Changing an antibody Fv against a DUF5615 family PIN-like protein

The target was a DUF5615 family PIN-like protein from Pseudomonadota, possibly just one domain of it.

Target sequence: MKPPLLVNENFPAPALKRLRAAGFDVVAVTENMPGASDRVVLERARELGRWLVTFDRDYGELVFLHELQPPPAIVFIRQAPVPPDAPAEWLTSLLSDPALQAGYFITLGSKTIRRRALPQVA

Starting Fv, with its heavy chain (HC) and light chain (LC) each numbered sequentially: VH: EVQLQQSGAEIVRSGASVKLSCAASGFDVTLNVMHWVKQRPEQGLEWIGWIYDLIDKTAYAPKFQGKATMTADTSSNTAYLQLSRLTSEDTAVYFCNGSRITVSGALERYWGQGTTLTVSS VL: DVLMTQTPLSLPVSLGDQASISCRSSQSLLNSYGKTLLEWYLQKPGQSPKLLIYKVSNRASGVPDRFSGSGSGTDFTLKISRVEAEDLGVYYCFQSSSSPFTFGGGTKLEIK

The two are predicted to dock like this:
Amino acid sequence: MKPPLLVNENFPAPALKRLRAAGFDVVAVTENMPGASDRVVLERARELGRWLVTFDRDYGELVFLHELQPPPAIVFIRQAPVPPDAPAEWLTSLLSDPALQAGYFITLGSKTIRRRALPQVA
Amino acid sequence: EVQLQQSGAEIVRSGASVKLSCAASGFDVTLNVMHWVKQRPEQGLEWIGWIYDLIDKTAYAPKFQGKATMTADTSSNTAYLQLSRLTSEDTAVYFCNGSRITVSGALERYWGQGTTLTVSS
Amino acid sequence: DVLMTQTPLSLPVSLGDQASISCRSSQSLLNSYGKTLLEWYLQKPGQSPKLLIYKVSNRASGVPDRFSGSGSGTDFTLKISRVEAEDLGVYYCFQSSSSPFTFGGGTKLEIK
């Protein structure tokens, strides 16, 4: 699947270029919202209906502990982006899984993929 | 049914370290938040910190920074609290608490039975 | 750190009485995300704490409707409309609006 993505500020530029070349619709915080807080980035991803991609562990805290309304999905990448374009391959591989669906917080590690349903906030 | 089973009572010498465990059934300790709470004899409750392995994050109360180390193990579904350089001030009952917000937004909190730690001189 | 002050420290009652327990915080518990994360617990002798109320006024699952919570800002109240023998023990308020999370000092509900 190719959901619309929003990538956080420290998403590597080589990976962003590779994702776009692969046909993903990607909004980048570095291009559209430089310096935006984690709360603002989360809110914008939700408003735009985009899957948030981040290396920042704070987004999980915002949705699970502070109960902020989540975007359609959050992908937390728990490994260093070496080489800098590697995240594009990781995301392409993750999103090719036919079992993957919206509504999850996904931790994308080097050896494991874990997920938990995002809360519905009333 | 959720159960949090804590390790048995410990008597440990001053200056040593101890590692307390909290094994869960019906509740995944790495997909949910785990808290640790201290209760000294005849005293109230004191929050130590939380660990959330899914998001790779911990938080500690400042007085436990450097004293306590929280970890979690997926394969055994067990959370751990390690306490270092023990003193008589560490003599207490230690509780684990599993915290989950349900899909409907309700808060669930599950408590272990507590582990009594006695620090001897 | 947010100081949580409970009053009274001891509350003697007769069964069937209404009981009211106050919790006051040293700063507002309305956090920067618009949530007031104030909980009430009952701890009976030799037992773990049991959640009664979360987010000020929501009863936890299985908690009788004789328990109610109210308040805002810095002032919070737990009420028990008709005290039963099973309600005796120590009540704690707890805030998770600001790190470090803190408990009140406790209120012992006991028979006159």

Every structure and outcome here is a computed prediction, with no binding measurement behind it.

The first trial combined HC L54S and HC D56T, both in CDR-H2, and the predicted effect was strongly negative. HC Leu54 had rested against the target's Phe105, Arg114 and Arg116, with its backbone hydrogen-bonded to Thr107. HC Asp56 had formed salt bridges with the target's Arg57 and Arg78 and touched Phe76. The variant could not be placed reliably on the target. Losing a greasy side chain and a negative charge among these arginines may have been too much, though the costs could not be separated. The starting sequence remained the working design, the baseline for comparison.

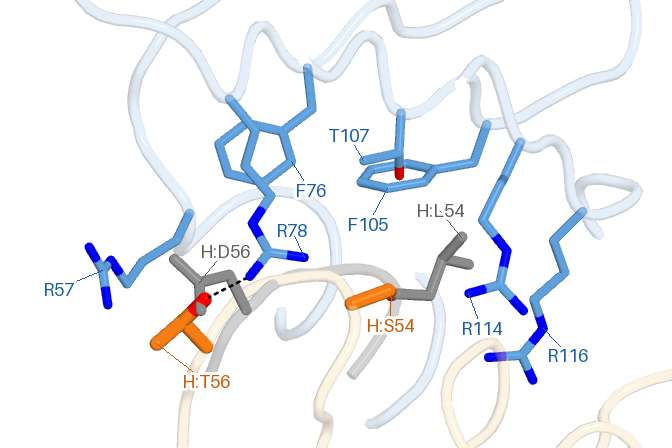
HC L54S and HC D56T, with old side chains in gray, new ones in orange and target residues, including Arg57, Arg78, Phe105 and Arg114, in blue. Throughout, dashed lines are the polar contacts of just the one model drawn; some don't hold up in repeat predictions, and the text doesn't count them.

HC I101L, in CDR-H3, was predicted to be beneficial. The isoleucine had only grazed the target's Phe64, Glu67 and Arg116. Leucine settled against Phe64, Glu67 and Pro119, and its backbone made a hydrogen bond to Arg116, although HC Tyr52 lost touch with the target's Leu65. Leucine branches one carbon farther from the backbone than isoleucine, a shape that probably fitted better beside Phe64. The change entered the working design.

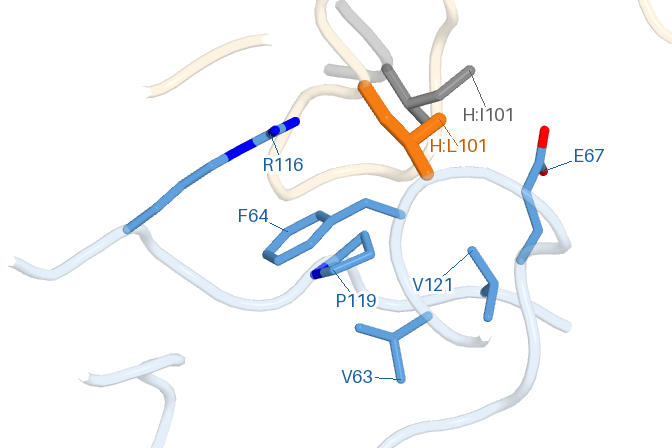
HC I101L with target residues Phe64, Glu67, Arg116 and Pro119.

Pairing HC Y52P in CDR-H2 with LC S32K in CDR-L1 was predicted to be highly deleterious. HC Tyr52 had leaned on the target's Phe64 and hydrogen-bonded to Arg116, while the backbone of LC Ser32 had bonded to the target's Arg39. No dependable model of the new complex emerged. Proline removes the aromatic ring and constrains the loop, and lysine brings positive charge near an arginine, so either could have been responsible. Both were dropped.

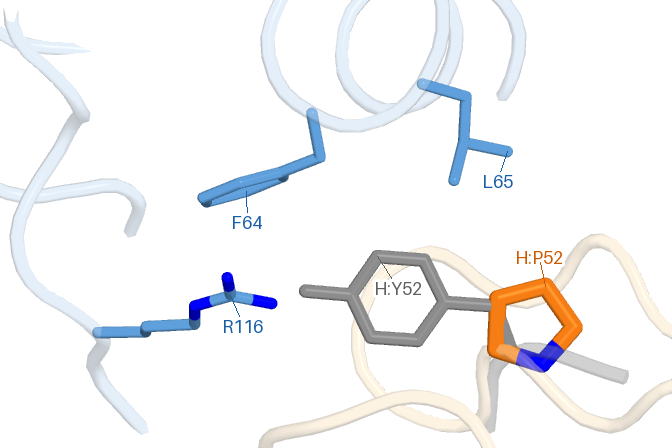
HC Y52P beside the target's Phe64, Leu65 and Arg116.

HC R100F, in CDR-H3, was predicted to be neutral. Arginine had made only glancing contact with the target's Arg116, and phenylalanine did the same. Trading a charge for a ring apparently mattered little with the side chain so weakly engaged, and the working design kept its arginine.

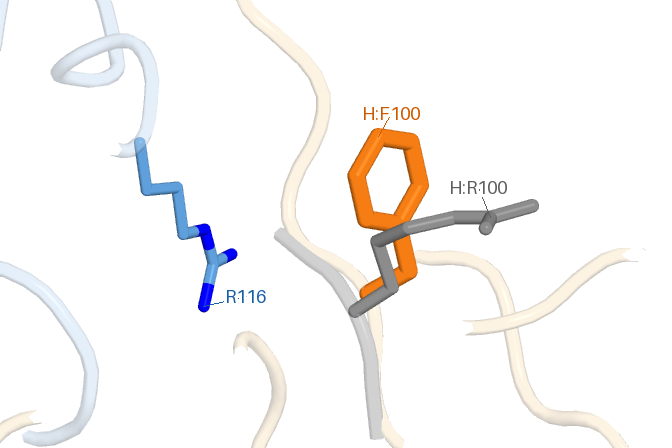
HC R100F and the target's Arg116.

For HC L101V together with LC K55F, the predicted effect was sharply negative. HC Leu101 had been packed against the target's Phe64, Glu67 and Pro119, and LC Lys55, in CDR-L2, had formed a salt bridge with that same glutamate. The variant's binding position was too uncertain to read contacts from. Valine has less reach than leucine and phenylalanine cannot pair with an acid, so the changes may have weakened the hold around Glu67 from both chains. Neither was kept.

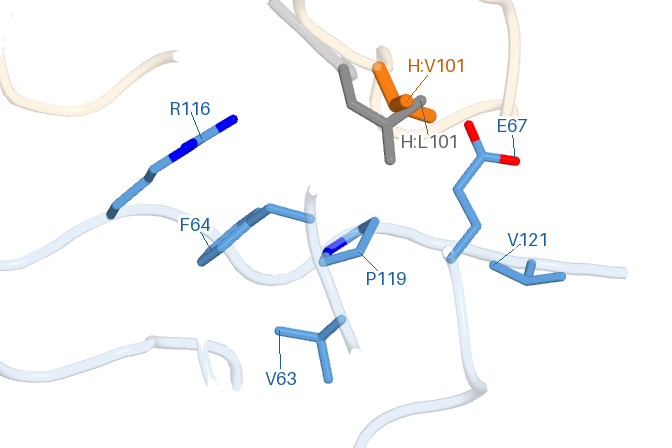
HC L101V with the target's Phe64, Glu67, Arg116 and Pro119.

The next trial, HC T30Y in CDR-H1, had a large negative predicted effect. Threonine had hydrogen-bonded to the target's Arg114. Tyrosine lay against that arginine instead and bonded to Arg78, and HC Tyr52 regained the target's Leu65. But HC Leu31 lost its packing on Arg114, and HC Asp53 lost both its salt bridge and its backbone hydrogen bond there. The bulky ring seemed to disrupt the network around Arg114, so threonine stayed.

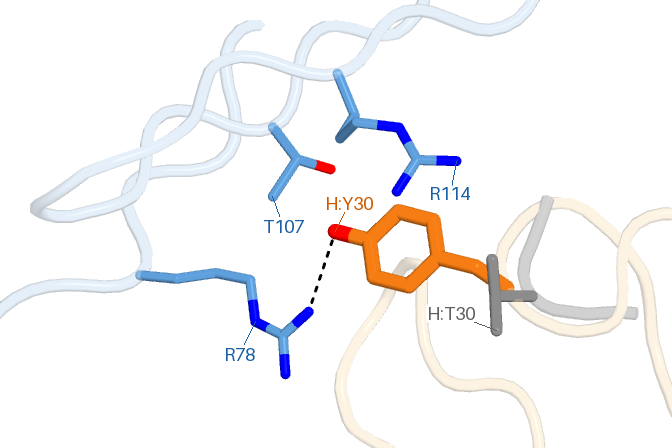
HC T30Y near the target's Arg78, Thr107 and Arg114.

HC N32V, also in CDR-H1, was predicted to be strongly deleterious. Both asparagine and valine merely brushed the target's Arg116, and the only other difference was new packing between HC Asp56 and the target's Arg57. These contacts did not explain the result. The asparagine, which may help shape its own loop, was retained.

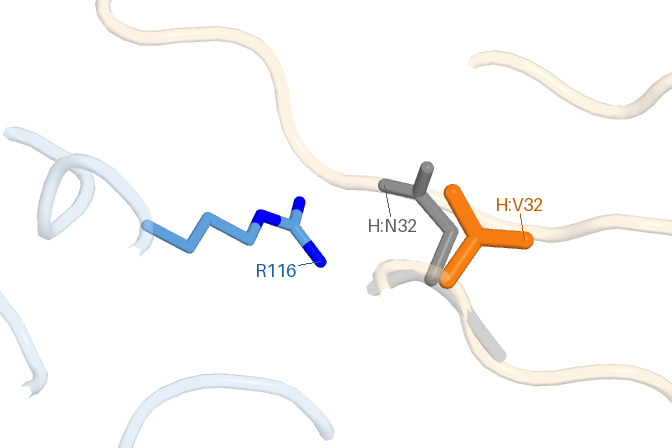
HC N32V next to the target's Arg116.

With HC L101P, the predicted effect was heavily negative. Leucine's contacts with the target's Phe64, Glu67 and Pro119 disappeared, as did its backbone bond to Arg116, which proline only skimmed. HC Val103 also lost its backbone bond to the target's Gln120, and LC Lys55 stopped packing against Glu67, although HC Asp56 picked up contact with Arg57. Proline has no backbone NH and restricts the chain's angles, so it probably pulled CDR-H3 out of position. The working design kept leucine.

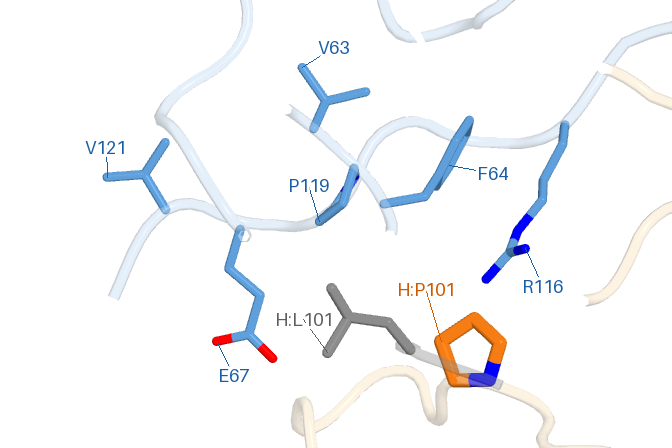
HC L101P with Phe64, Glu67, Arg116 and Pro119 of the target.

HC I55V and LC Y33K, tried together, were predicted to be severely deleterious. HC Ile55, in CDR-H2, had nestled against the target's Gly60, Glu61 and Phe105. LC Tyr33, in CDR-L1, had covered the target's Arg39, Leu62, His66 and Leu68. The modelled variant found no trustworthy placement. Replacing a broad ring with a positive charge near Arg39 looked the more drastic step, but the shorter valine may have contributed too. The pair was discarded.

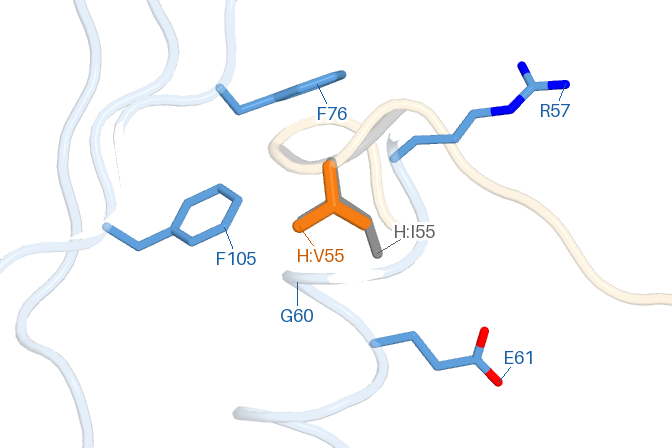
HC I55V among the target's Gly60, Glu61, Phe76 and Phe105.

At HC V103N, in CDR-H3, the predicted effect was markedly negative. Valine and asparagine made the same backbone-to-backbone hydrogen bond with the target's Gln120, so the contacts offered no explanation. Valine's preference for an extended backbone might have helped that pairing, and it stayed in place.

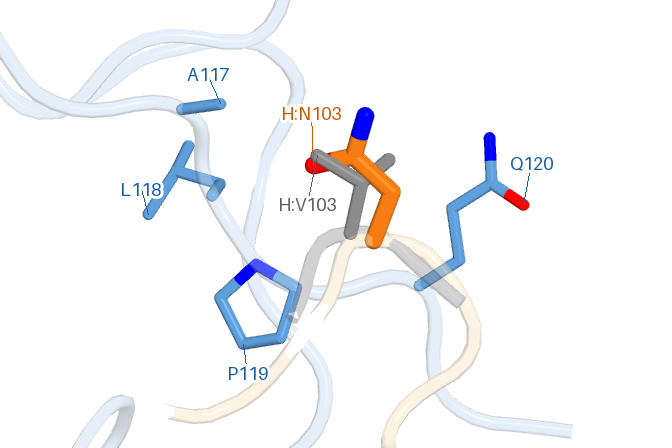
HC V103N alongside the target's Leu118, Pro119 and Gln120.

The neighbouring change, HC S104G, was predicted to be neutral. Serine and glycine alike hardly reached the target's Gln120, which suggested that the serine side chain added little to the interface. The change was not adopted.

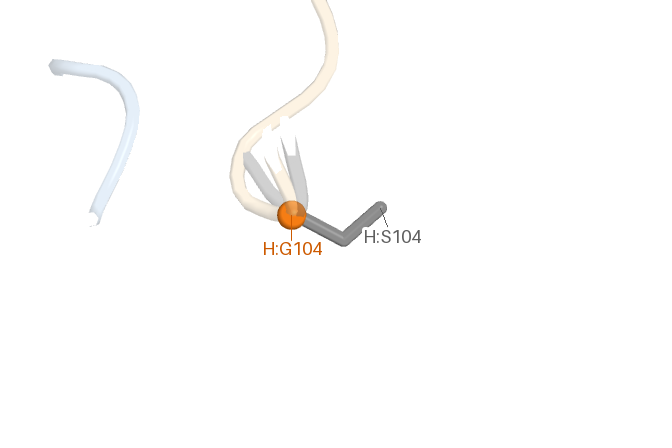
HC S104G, with no target residue near enough to be drawn.

HC K57F, in CDR-H2, carried a large negative predicted effect. Lysine had lain against the target's Arg57 and made salt bridges with Asp58 and Glu61. Phenylalanine touched Arg57, Glu61 and Leu65 but could not replace the charge pairing. Other binder residues lost their packing too: HC Val33 with the target's Leu65, HC Trp50 with Glu61 and HC Leu101 with Phe64. This acidic stretch of helix appeared to need a positive partner, and lysine remained.

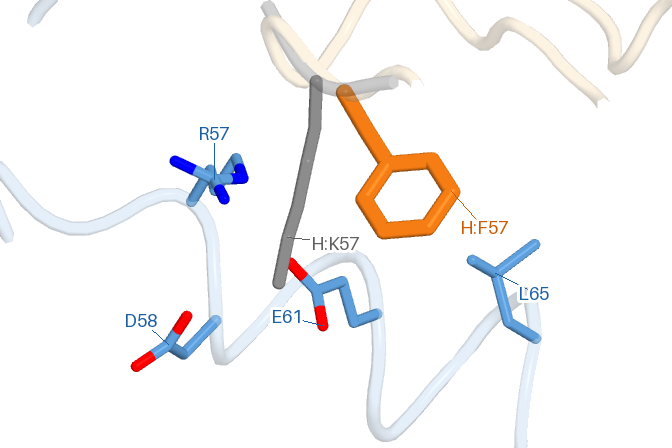
HC K57F facing the target's Arg57, Asp58, Glu61 and Leu65.

Removing a hydroxyl with HC Y52F was predicted to be beneficial. Tyrosine had contacted the target's Phe64 and hydrogen-bonded to Arg116. Phenylalanine gave up that bond, kept Phe64 and added Leu65. A wholly nonpolar ring plausibly suited these hydrophobic helix residues well enough to outweigh the lost bond. This became the working design.

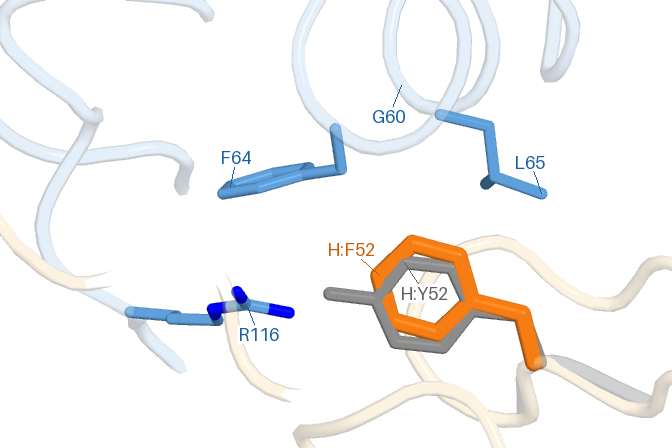
HC Y52F with the target's Gly60, Phe64, Leu65 and Arg116.

When HC L101I was combined with LC Y33W, the predicted effect was negative. Isoleucine preserved leucine's contacts with the target's Glu67 and Pro119 and the backbone bond to Arg116, but lost Phe64. Tryptophan covered the same target residues as tyrosine had: Arg39, Leu62, His66 and Leu68. The loss of Phe64 fitted the earlier preference for leucine, though a cost from the larger LC ring could not be excluded. Neither change was carried forward.

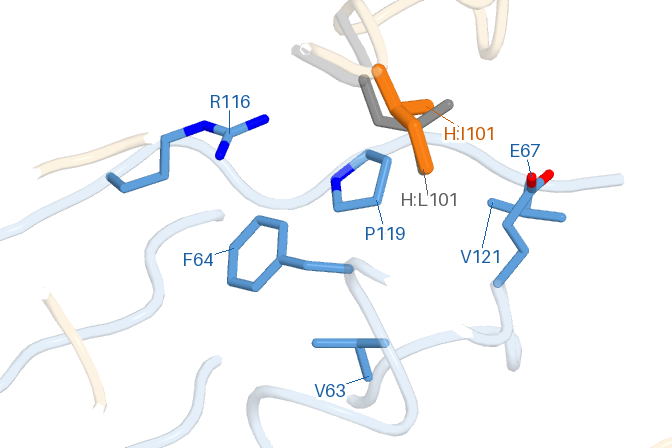
HC L101I against the target's Phe64, Glu67, Arg116 and Pro119.

The double change HC T30A and HC L31A, in CDR-H1, was predicted to be deleterious. Alanine at HC position 30 could not make threonine's hydrogen bond to the target's Arg114. Alanine at 31 kept the backbone bond to Arg116 but lost leucine's packing on Arg114, and HC Leu54 slipped away from that arginine as well. As with T30Y, weaker engagement of Arg114 was the likely cause, although the share of each alanine was unknown. Both original residues stayed.

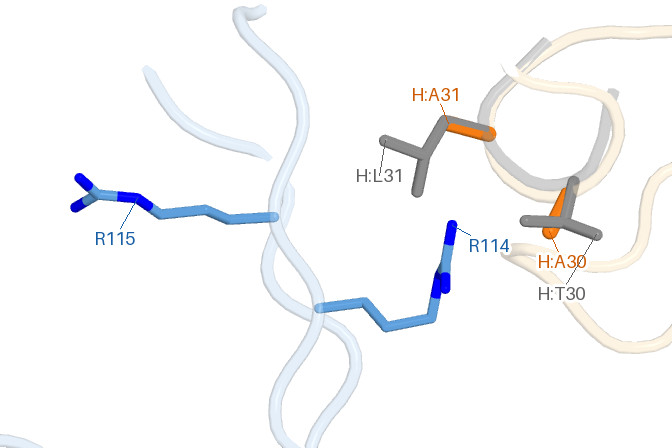
HC T30A and HC L31A beside the target's Arg114 and Arg115.

For HC S99K with HC R100F, both in CDR-H3, the predicted effect was positive. Serine had made no lasting contact, whereas lysine formed a salt bridge with the target's Glu67 and a hydrogen bond to the backbone of Leu65. Phenylalanine now packed against the target's Arg116, which arginine had scarcely touched. Elsewhere, HC Leu54 traded its backbone bond with the target's Thr107 for packing, HC Ile55 gained contact with Phe76 and HC Lys57 with Glu61. HC Leu31 lost its backbone bond to Arg116, and HC Phe52 lost Leu65. Since R100F alone had been neutral in an earlier background, the lysine probably mattered, but it was never tried by itself and the two may have cooperated. Both joined the working design.

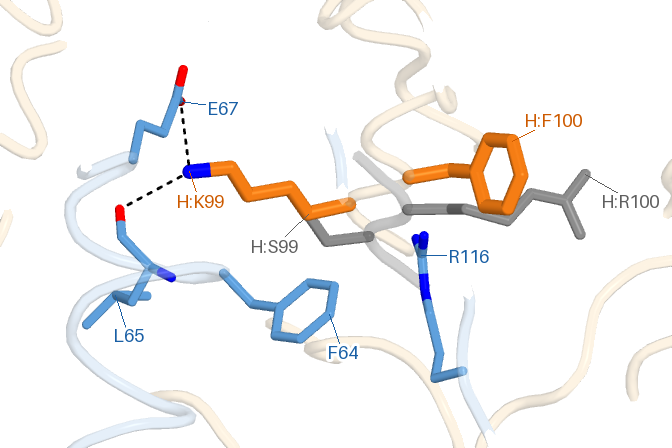
HC S99K and HC R100F with the target's Phe64, Leu65, Glu67 and Arg116.

That design was the best overall. It carried HC Y52F, S99K, R100F and I101L with an unchanged LC, had a confidently modelled interface and was predicted to be far better than the start.

Final sequence: VH: EVQLQQSGAEIVRSGASVKLSCAASGFDVTLNVMHWVKQRPEQGLEWIGWIFDLIDKTAYAPKFQGKATMTADTSSNTAYLQLSRLTSEDTAVYFCNGKFLTVSGALERYWGQGTTLTVSS VL: DVLMTQTPLSLPVSLGDQASISCRSSQSLLNSYGKTLLEWYLQKPGQSPKLLIYKVSNRASGVPDRFSGSGSGTDFTLKISRVEAEDLGVYYCFQSSSSPFTFGGGTKLEIK

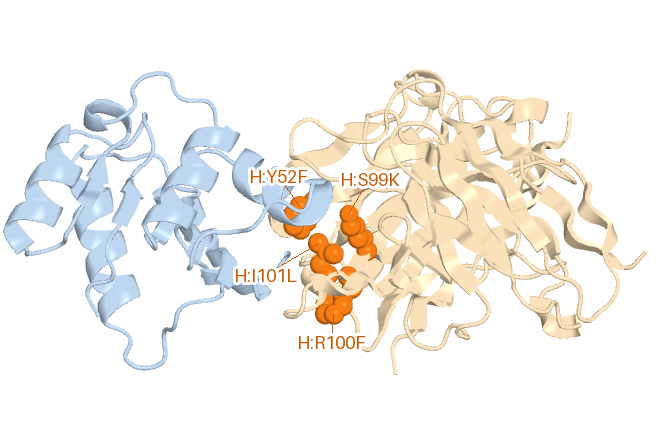
The whole final complex, with the target in pale blue, the binder in pale orange and side chains that differ from the start as orange spheres.

For this target, the predictions favor nonpolar side chains of the right shape around its Phe64 and Leu65: phenylalanine at HC 52 and leucine at HC 101, supported in the final model by HC Val33, HC Trp50 and LC Phe101. HC Leu54 and HC Ile55 covered the target's Phe105 and LC Tyr33 covered the patch around His66, though these were only changed in pairs.

The predictions also favor matching the target's charges, with HC Lys57 facing Asp58 and Glu61, HC Lys99 and LC Lys55 facing Glu67, HC Asp56 facing Arg57 and Arg78, and HC Asp53 facing Arg114. A small hydrogen-bonding threonine at HC 30 suited the target's Arg114, while HC Leu31, Asn32 and Phe100 ended up against Arg116, and HC Val103 paired its backbone with Gln120. They argue against proline at HC 101, bulk at HC 30, an aromatic in place of HC Lys57 and trimming both HC 30 and 31 to alanine. They also discourage valine at HC 32 and asparagine at HC 103, where nearly unchanged contacts concealed large predicted costs.